The starting design is an antibody Fv modelled against the iron-only hydrogenase system regulator from Bacillota. Its three heavy-chain CDR loops supply most of the interface, with CDR-H3 lying between a target helix and the neighbouring strands, while light-chain CDR-L1 rests on the strands.

Target sequence: MEERVAIIGIFITDSSAAAKVNDLLHEYSDCIIGRMGVPCREKSMNIISIIVSAEPGRISALSGRLGRIEGISSKAMQAQVKPGASS

Starting design: VH: QVQLVQSGAEVKKPGASVKVSCKASGYRFAFSAMHWVRQAPGQGLEWMGYIKPYFDETNYHQNFKDRVTMTRDTSISTAYMELSRLRSDDTAVYYCARESHYGYIPSGFDPWGQGTTVTVSS VL: DIVMSQSPSSLSASVGDRVTITCKSSQSLYNALFGKYLLAWYQQKPGKSPKLLIYWADKLESGVPDRFSGSGSGTDFTLTISSLQPEDFATYYCQQLLDGFTFGQGTKLEIK

In silico complex, binder last:
């Protein structure tokens, strides 16, 4: 299958979930091409954005596994542009 | 296993340029930043800059910004560092090193290449 | 640049000794997003490339003997070797990864 690029937004409201999120992202570290985040103390949360390049099924699996972690919310937005076809 | 293999030793005259290569294996080359660090004889480690191969994004330390160019060829998993207008105090061992992460959190540089000795003498 | 200062510059010790090396940064290395101090320790033997020992100030890299440990917070960090072995004679560097990637000047650990 051809790789797709996606942005996954992750909002961590329960700080005890941060380690679980990070461990999960470590399992997918071979497909993470960008990492950004900010603390948002006003909303008692941390905001993480990652950019991934992987087969669509693998992106969906990561998103689904993130969705099972209590204390966070996440959403994936897959690009319609093929990976490696444009710079 | 993750491995970085650098090109061989270079001897240059002042005013010349040098281009050091770093070939990666054992991981997805385009997905990790590659750093360049040099070490003059008897001296400590000096960070020069990085390239992020996927987006061809570079960031150079101010001391090298006007003389260094970092590039890559993702088709052969190879990063390059070119230093121009060489002077005798550029004599050093030049290392490439992969930026390592656990999850989304940076951890350090691992692994390092074996180093490339560049000697600049008249 | 964040300035990293190591102490001492050199140290003589015997096999079996407990050795402590310190590293001080010009500003806190805490990254609130990550909840970590972005501080690493490296070992470098003569003629060899550096080897990662410790990351996030106190986490032991895989394959590194547990006689190595890291501690500290804010601006003050320590590498400890609990019982020095013959293979531990090397130069040690700290590095910050918070803003830039600056190294300390190094600490040379020699056999007494």
């Amino acid at each position: 299958m051809e790789e797709r690029v996606a942005i996954i937004g992750i909002f961590i409201t329960d700080s005890s979930a941060a380690a679980k999120v990070n461990d999960l992202l470590h399992e997918y570290s071979d497909c993470i091409i960008g990492r950004m985040g900010v603390p948002c103390r006003e909303k008692s949360m941390n905001i993480i954005s990652i950019i991934v390049s992987a087969e669509p099924g693998r992106i969906s699996a990561l998103s689904g596994r993130l969705g099972r972690i209590e204390g966070i919310s996440s959403k994936a937005m897959q690009a319609q542009v093929k990976p490696g076809a444009s710079s | 296993q993750v491995q970085l293999v650098q090109s061989g030793a270079e001897v240059k005259k002042p005013g010349a340029s040098v281009k050091v290569s770093c070939k990666a294996s054992g991981y997805r080359f385009a997905f990790s930043a590659m750093h360049w660090v040099r070490q003059a004889p008897g001296q400590g480690l000096e960070w020069m800059g990085y390239i992020k191969p996927y987006f061809d994004e570079t960031n150079y330390h101010q001391n090298f910004k006007d003389r260094v160019t970092m590039t890559r060829d993702t088709s052969i998993s190879t990063a390059y560092m070119e230093l121009s207008r060489l002077r005798s105090d550029d004599t050093a061992v030049y290392y490439c090193a992969r930026e390592s992460h656990y999850g989304y959190i940076p951890s350090g540089f691992d692994p390092w290449g074996q180093g490339t000795t560049v000697t600049v003498s008249s | 640049d964040i300035v990293m200062s190591q102490s001492p510059s050199s140290l003589s010790a015997s096999v079996g000794d407990r050795v402590t090396i310190t590293c001080k940064s010009s500003q806190s290395l805490y990254n609130a997003l990550f909840g970590k101090y972005l501080l690493a320790w490296y070992q470098q033997k003569p003629g060899k490339s550096p080897k990662l020992l410790i990351y996030w100030a106190d986490k032991l890299e895989s394959g590194v003997p547990d006689r190595f440990s890291g501690s500290g917070s804010g601006t003050d960090f320590t590498l400890t070797i609990s019982s020095l072995q013959p293979e531990d004679f090397a130069t040690y560097y700290c590095q910050q990864l918070l803003d830039g990637f600056t190294f300390g000047q190094g600490t040379k650990l020699e056999i007494k």

Residues are numbered sequentially along each chain, not by an antibody scheme. Every structure here is a computer prediction, and every outcome is calculated from the modelled interface rather than measured.

In heavy-chain CDR-H3, Tyr102, Gly103 and Tyr104 make backbone hydrogen bonds to the target, flanked by His101 against target Arg35 and Ile105 against target Asn22. Heavy-chain Phe31, Tyr54 and Phe55 gather around target Ile33, and heavy-chain Arg28 forms a salt bridge with target Glu3. Light-chain Leu33 covers target Gly37, Val38, Pro39 and Asn46. Each round makes one swap in the running best, which at first is this design.

Round 1 tries heavy-chain G103D, and predicted affinity falls sharply. The glycine backbone hydrogen-bonds to target His26 and Arg35, whereas the aspartate variant cannot be placed reliably on the target. A charged side chain probably fits poorly where the loop comes this close.

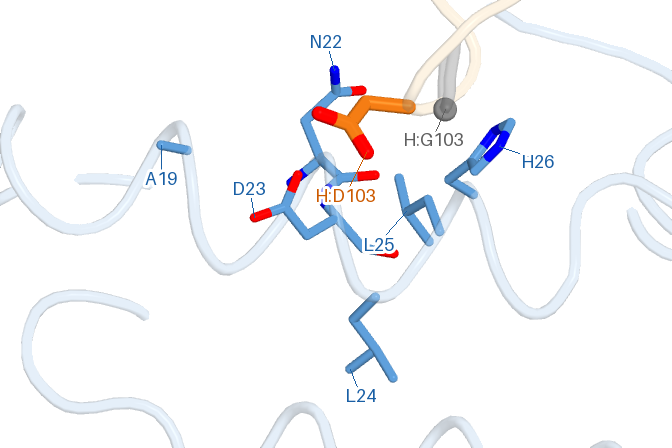
Heavy-chain G103D laid onto the earlier pose, with the old residue in gray, the new one in orange and target residues, including Asn22, Asp23 and His26, in blue. Each close-up shows one of several predicted models, with close polar atoms joined by dashes; some don't hold up in repeat predictions, and the text doesn't count them.

Round 2 makes heavy-chain G103A, which is also predicted to bind much more weakly. No dependable pose emerges to show the bonds to target His26 and Arg35. Alanine adds only a methyl group, so charge cannot be the whole problem: the site may lack room, or need a backbone shape that glycine adopts most easily.

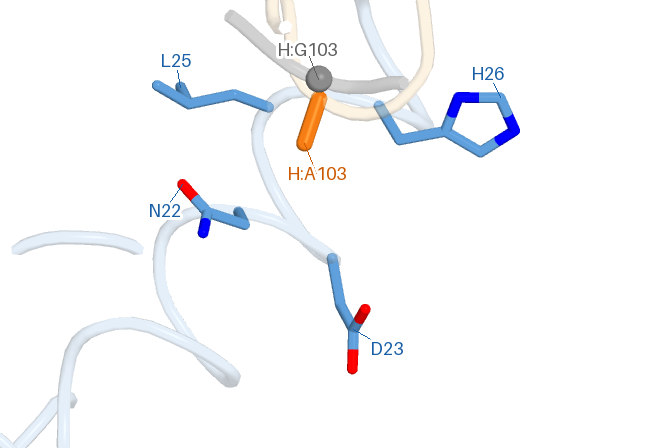
Heavy-chain G103A beside target Asn22, Asp23, Leu25 and His26.

In round 3, heavy-chain F55R scores far below the running best. Phenylalanine lies against target Ile33, and with arginine the binding arrangement becomes uncertain. A likely reason is that a charged group gives up favorable interactions with water and gets little back from a hydrocarbon surface.

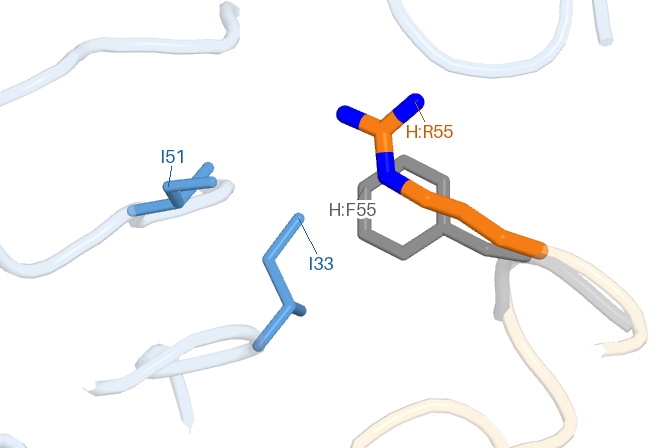
Heavy-chain F55R, superposed on the earlier pose, near target Ile33 and Ile51.

Heavy-chain Y104G, in round 4, brings a large predicted loss. Tyrosine touches target Asn22, Leu25, Arg35 and Ile48, bridging helix and strands, and its backbone bonds to Asn22. The glycine variant has no trustworthy pose. Removing the ring presumably empties that space and loosens the loop as well.

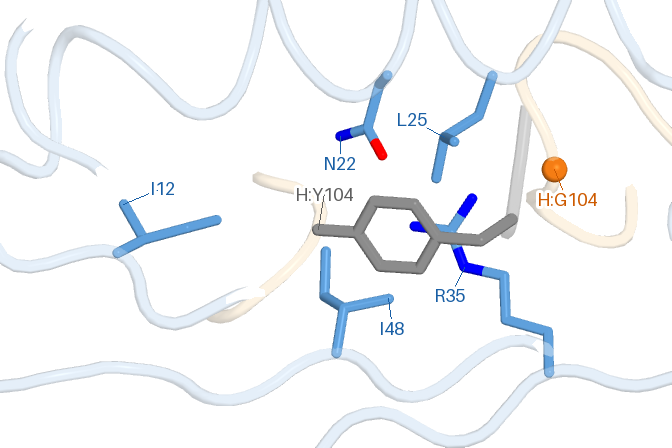
Heavy-chain Y104G among target Ile12, Asn22, Leu25, Arg35 and Ile48.

Round 5 tries light-chain L33I, and predicted affinity rises. Isoleucine keeps leucine's contacts with target Gly37, Val38, Pro39 and Asn46 and also reaches Ile48. Heavy-chain Tyr104 changes partners too: it stops packing against target Asn22 and Leu25, settles against Met36, and hydrogen-bonds to the backbone of Met36 and Gly37. Leucine and isoleucine differ only in where they branch, so the benefit seems to come from shape, acting directly, through the tyrosine, or both. The swap joins the running best.

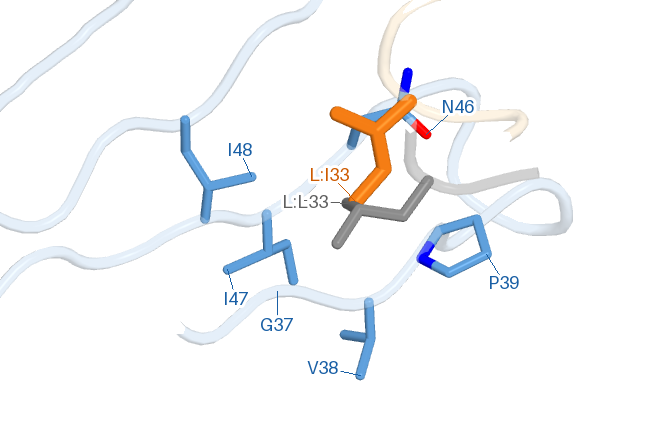
Light-chain L33I with target Gly37 to Pro39 and Asn46 to Ile48.

With light-chain I33F in round 6, the design is predicted to bind far worse. Phenylalanine covers most of the same patch but misses target Ile48. Heavy-chain Tyr104 returns to target Asn22 and Leu25, giving up its hold on Met36 and Gly37. A larger hydrophobic group need not fit better, and a flat ring may follow this surface less closely than a branched chain.

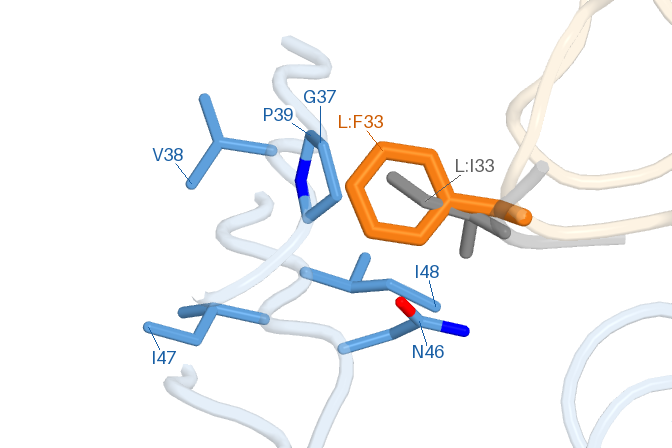
Light-chain I33F against target Gly37 to Pro39 and Asn46 to Ile48.

Round 7 repeats heavy-chain G103A, now alongside light-chain Ile33, and the predicted loss is again large. Glycine's backbone bonds to target His26 and Arg35 give way to a complex too uncertain to interpret. The light-chain change apparently does nothing to relax the constraint here.

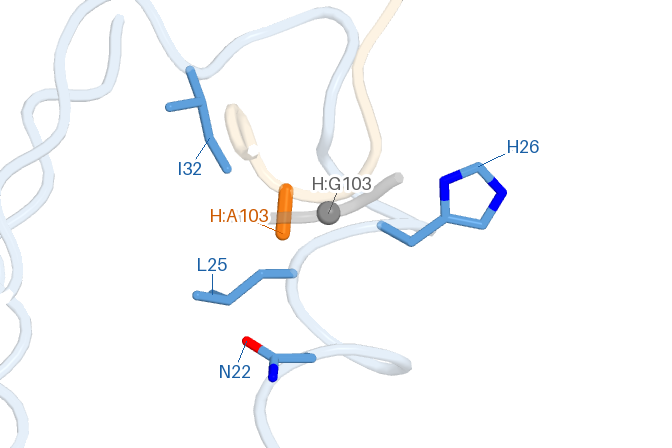
Heavy-chain G103A near target Asn22, Leu25, His26 and Ile32.

Round 8 introduces heavy-chain Y54I, which scores far below the running best. Tyrosine rests on target Ile33 and Ser53, but the isoleucine variant yields no reliable placement. Hydrophobic character alone seems insufficient, perhaps because this position needs the reach and broad face of a ring.

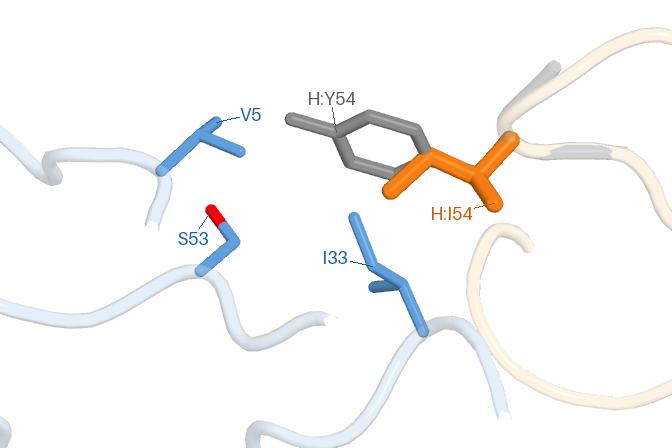
Heavy-chain Y54I, overlaid on the earlier pose, with target Val5, Ile33 and Ser53.

In round 9 the swap is heavy-chain G103E, and predicted affinity falls steeply. The model no longer settles on a pose, so the fate of the bonds to target His26 and Arg35 cannot be read. Glutamate holds its charge farther out than aspartate, but would crowd the backbone just as much.

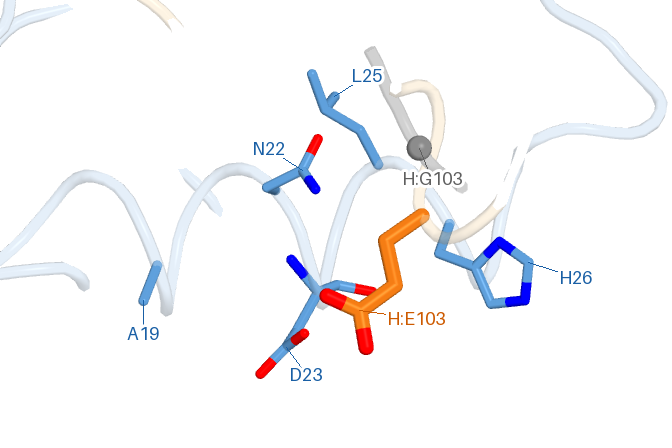
Heavy-chain G103E, placed on the earlier pose, beside target Ala19, Asn22, Asp23, Leu25 and His26.

Heavy-chain G103L follows in round 10 and is predicted to bind much more weakly. Again no credible pose replaces the one in which glycine bonds to target His26 and Arg35. Small, acidic and bulky hydrophobic replacements all behave alike, which suggests that the difficulty is having a side chain at all.

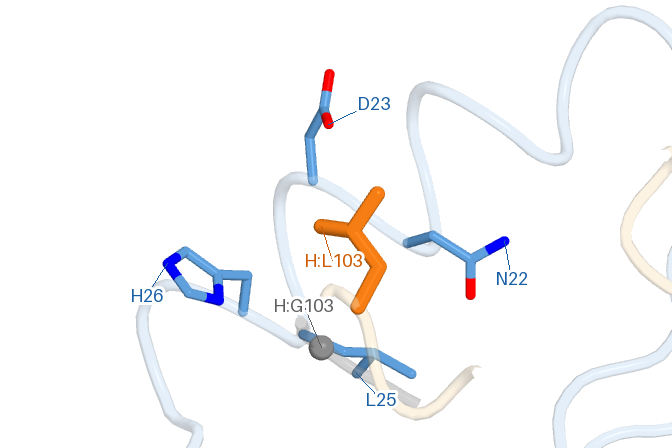
Heavy-chain G103L next to target Asn22, Asp23, Leu25 and His26.

Round 11 makes light-chain I33Q, for a large predicted loss. Glutamine still touches target Gly37, Val38 and Pro39 but loses Asn46 and Ile48. Heavy-chain Tyr104 gives up its packing and hydrogen bond with target Met36 while regaining Leu25, and heavy-chain Tyr54 parts from target Ser53. A flexible polar side chain appears to be a poor substitute for compact hydrocarbon on this patch.

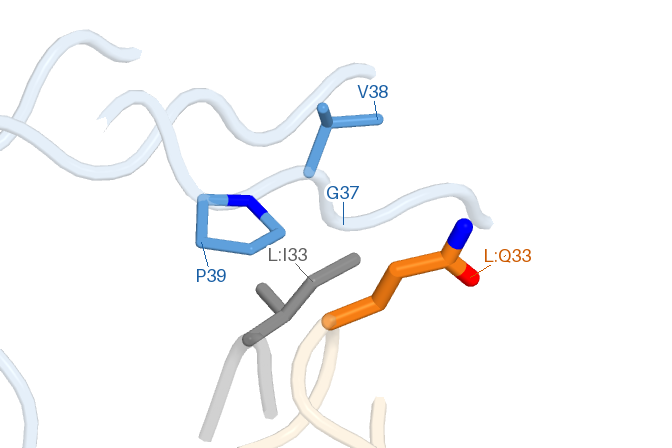
Light-chain I33Q with target Gly37, Val38 and Pro39, the earlier binder laid onto the new pose.

In round 12, heavy-chain H101W is predicted to bind far worse. Both histidine and tryptophan lie against target Arg35, so the local contact does not explain the result. Heavy-chain Tyr104, however, loses its interactions with target Met36 and Gly37 and moves back against Asn22 and Leu25. The bigger ring may disturb how the rest of the loop sits.

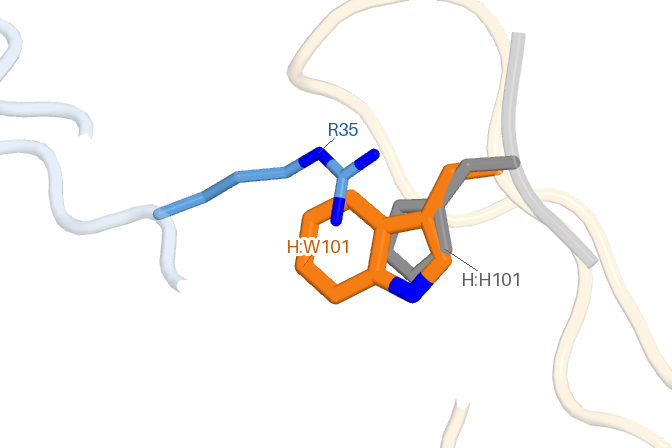
Heavy-chain H101W beside target Arg35.

Round 13 tests heavy-chain Y54L, and predicted affinity drops a long way. Where tyrosine spans target Ile33 and Ser53, leucine leaves the docking unresolved. With both leucine and isoleucine faring badly, the missing ring or hydroxyl is a likelier cause than the branching pattern, though these swaps cannot separate ring from hydroxyl.

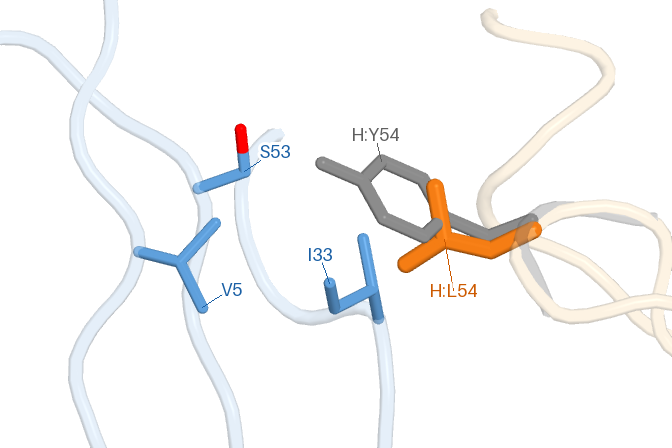
Heavy-chain Y54L, superposed on the earlier pose, near target Val5, Ile33 and Ser53.

Round 14 tests heavy-chain F31H, which is predicted to bind more tightly. In the running best, phenylalanine touches target Asp30, Cys31, Ile32, Ile33 and Ser53. Histidine packs only against Cys31 and Ile33, but adds a hydrogen bond to the backbone of target Asp30. A ring that can pair with a backbone polar group seems to be worth more here than wider nonpolar coverage. The swap is carried forward with light-chain L33I.

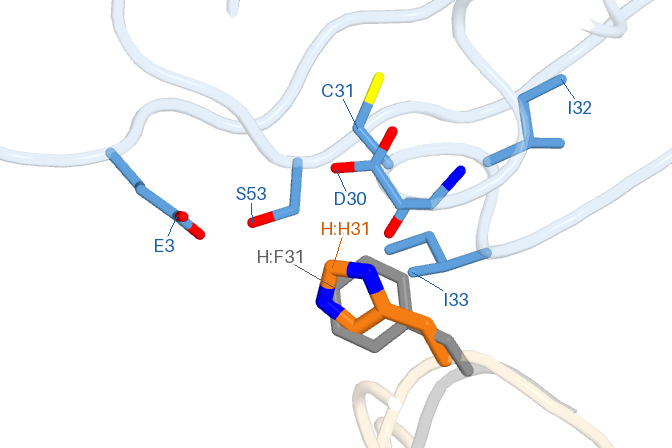
Heavy-chain F31H with target Glu3, Asp30 to Ile33, and Ser53.

Heavy-chain Y102T, in round 15, scores below the running best. Tyrosine lies along target Asn22, Asp23 and His26 and hydrogen-bonds to Asp23. Threonine preserves the backbone bond to Asn22 and the contact with His26, but loses the rest. Although it also carries a hydroxyl, it is probably too short to cover the same stretch of helix.

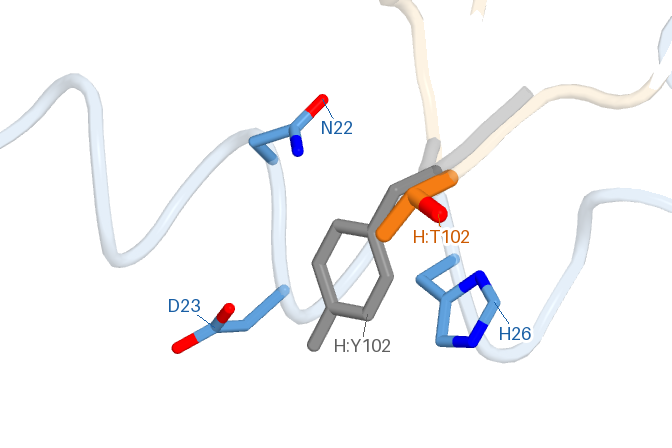
Heavy-chain Y102T alongside target Asn22, Asp23 and His26.

In round 16, heavy-chain Y102K gives a predicted loss. Lysine keeps the backbone bond to target Asn22 and touches His26, but lacks tyrosine's other packing and its hydrogen bond to Asp23. A new backbone bond from heavy-chain Gly103 to target Ser29 evidently does not compensate. No salt bridge to target Asp23 appears, a reminder that nearby opposite charges do not always pair.

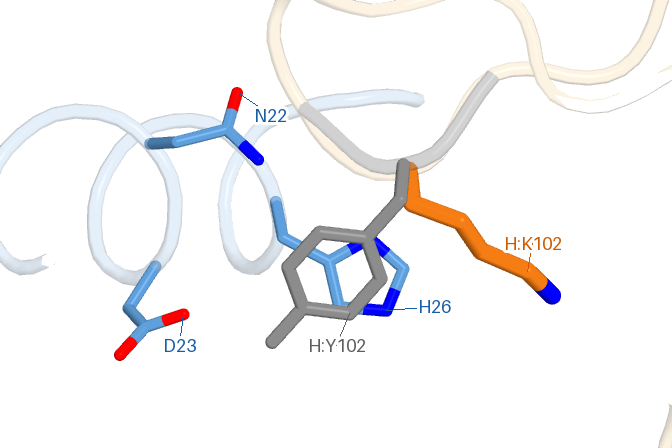
Heavy-chain Y102K alongside target Asn22, Asp23 and His26.

Round 17 brings light-chain I33E, and predicted affinity falls sharply. Isoleucine covers target Gly37 to Pro39, Asn46 and Ile48, while the glutamate variant finds no convincing pose. Burying a charge on this largely nonpolar patch would plausibly add to the poor fit already seen with glutamine.

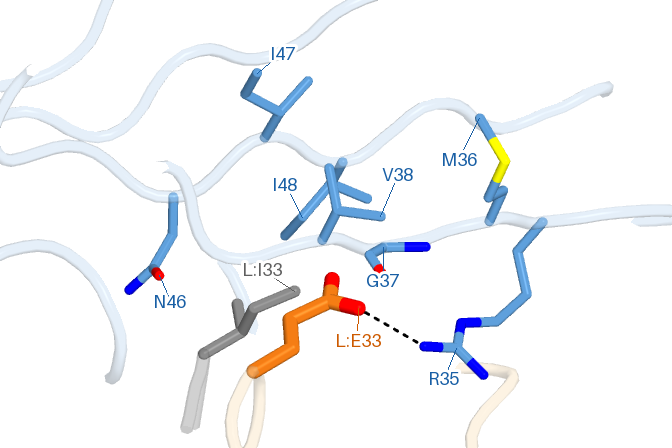
Light-chain I33E near target Arg35 to Val38 and Asn46 to Ile48.

Round 18 brings light-chain A32E, and the design is predicted to bind better. Alanine touches target Pro39; glutamate keeps that contact and adds a salt bridge to target Arg41. Unlike glutamate at the next position along, this one has a positive partner within reach, which probably accounts for the predicted gain. The swap is kept.

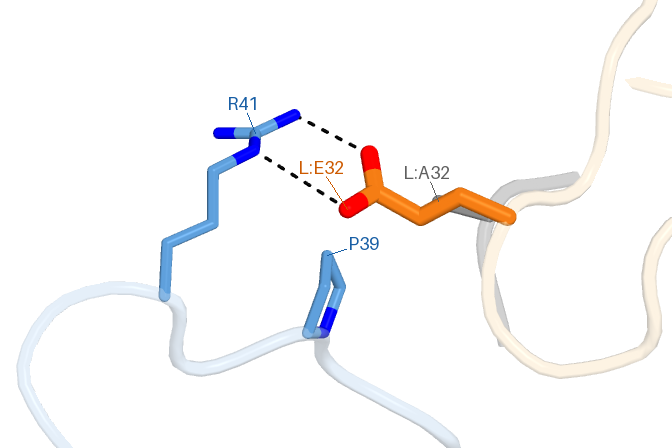
Light-chain A32E with target Pro39 and Arg41.

The overall best design combines heavy-chain F31H with light-chain A32E+L33I. It is predicted to bind far more tightly than the start, and its interface is modelled with confidence.

Final design: VH: QVQLVQSGAEVKKPGASVKVSCKASGYRFAHSAMHWVRQAPGQGLEWMGYIKPYFDETNYHQNFKDRVTMTRDTSISTAYMELSRLRSDDTAVYYCARESHYGYIPSGFDPWGQGTTVTVSS VL: DIVMSQSPSSLSASVGDRVTITCKSSQSLYNEIFGKYLLAWYQQKPGKSPKLLIYWADKLESGVPDRFSGSGSGTDFTLTISSLQPEDFATYYCQQLLDGFTFGQGTKLEIK

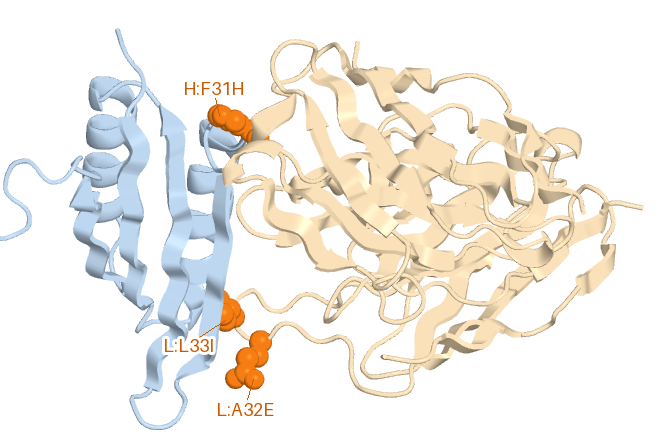
The whole final complex, with the target in pale blue, the binder in pale orange and the side chains that differ from the start as orange spheres.

Against this target, the predictions favor a CDR-H3 that brings its backbone close to the helix. That means glycine at heavy-chain 103, with heavy-chain Tyr102 along target Asn22, Asp23 and His26, and heavy-chain Tyr104 against target Arg35, Met36 and Ile48, bonded to the backbone of Met36 and Gly37. Histidine is preferred to tryptophan at heavy-chain 101. Around target Ile33 they favor rings: heavy-chain Phe55, Tyr54, which in the final model also hydrogen-bonds to target Ser53, and heavy-chain His31, which bonds to the target backbone at Asp30.

On the light chain, they favor compact, branched isoleucine at position 33, reaching target Ile48, and glutamate at position 32, paired with target Arg41. Heavy-chain Arg28 and Ile105 and light-chain Phe34 also contact the target in the final model, but no swap tests their importance. The predictions argue against any side chain at heavy-chain 103, against losing the rings at heavy-chain 54, 55, 102 or 104, and against aromatic, polar or charged replacements at light-chain 33. Added charge is favored only where it finds a partner on the target.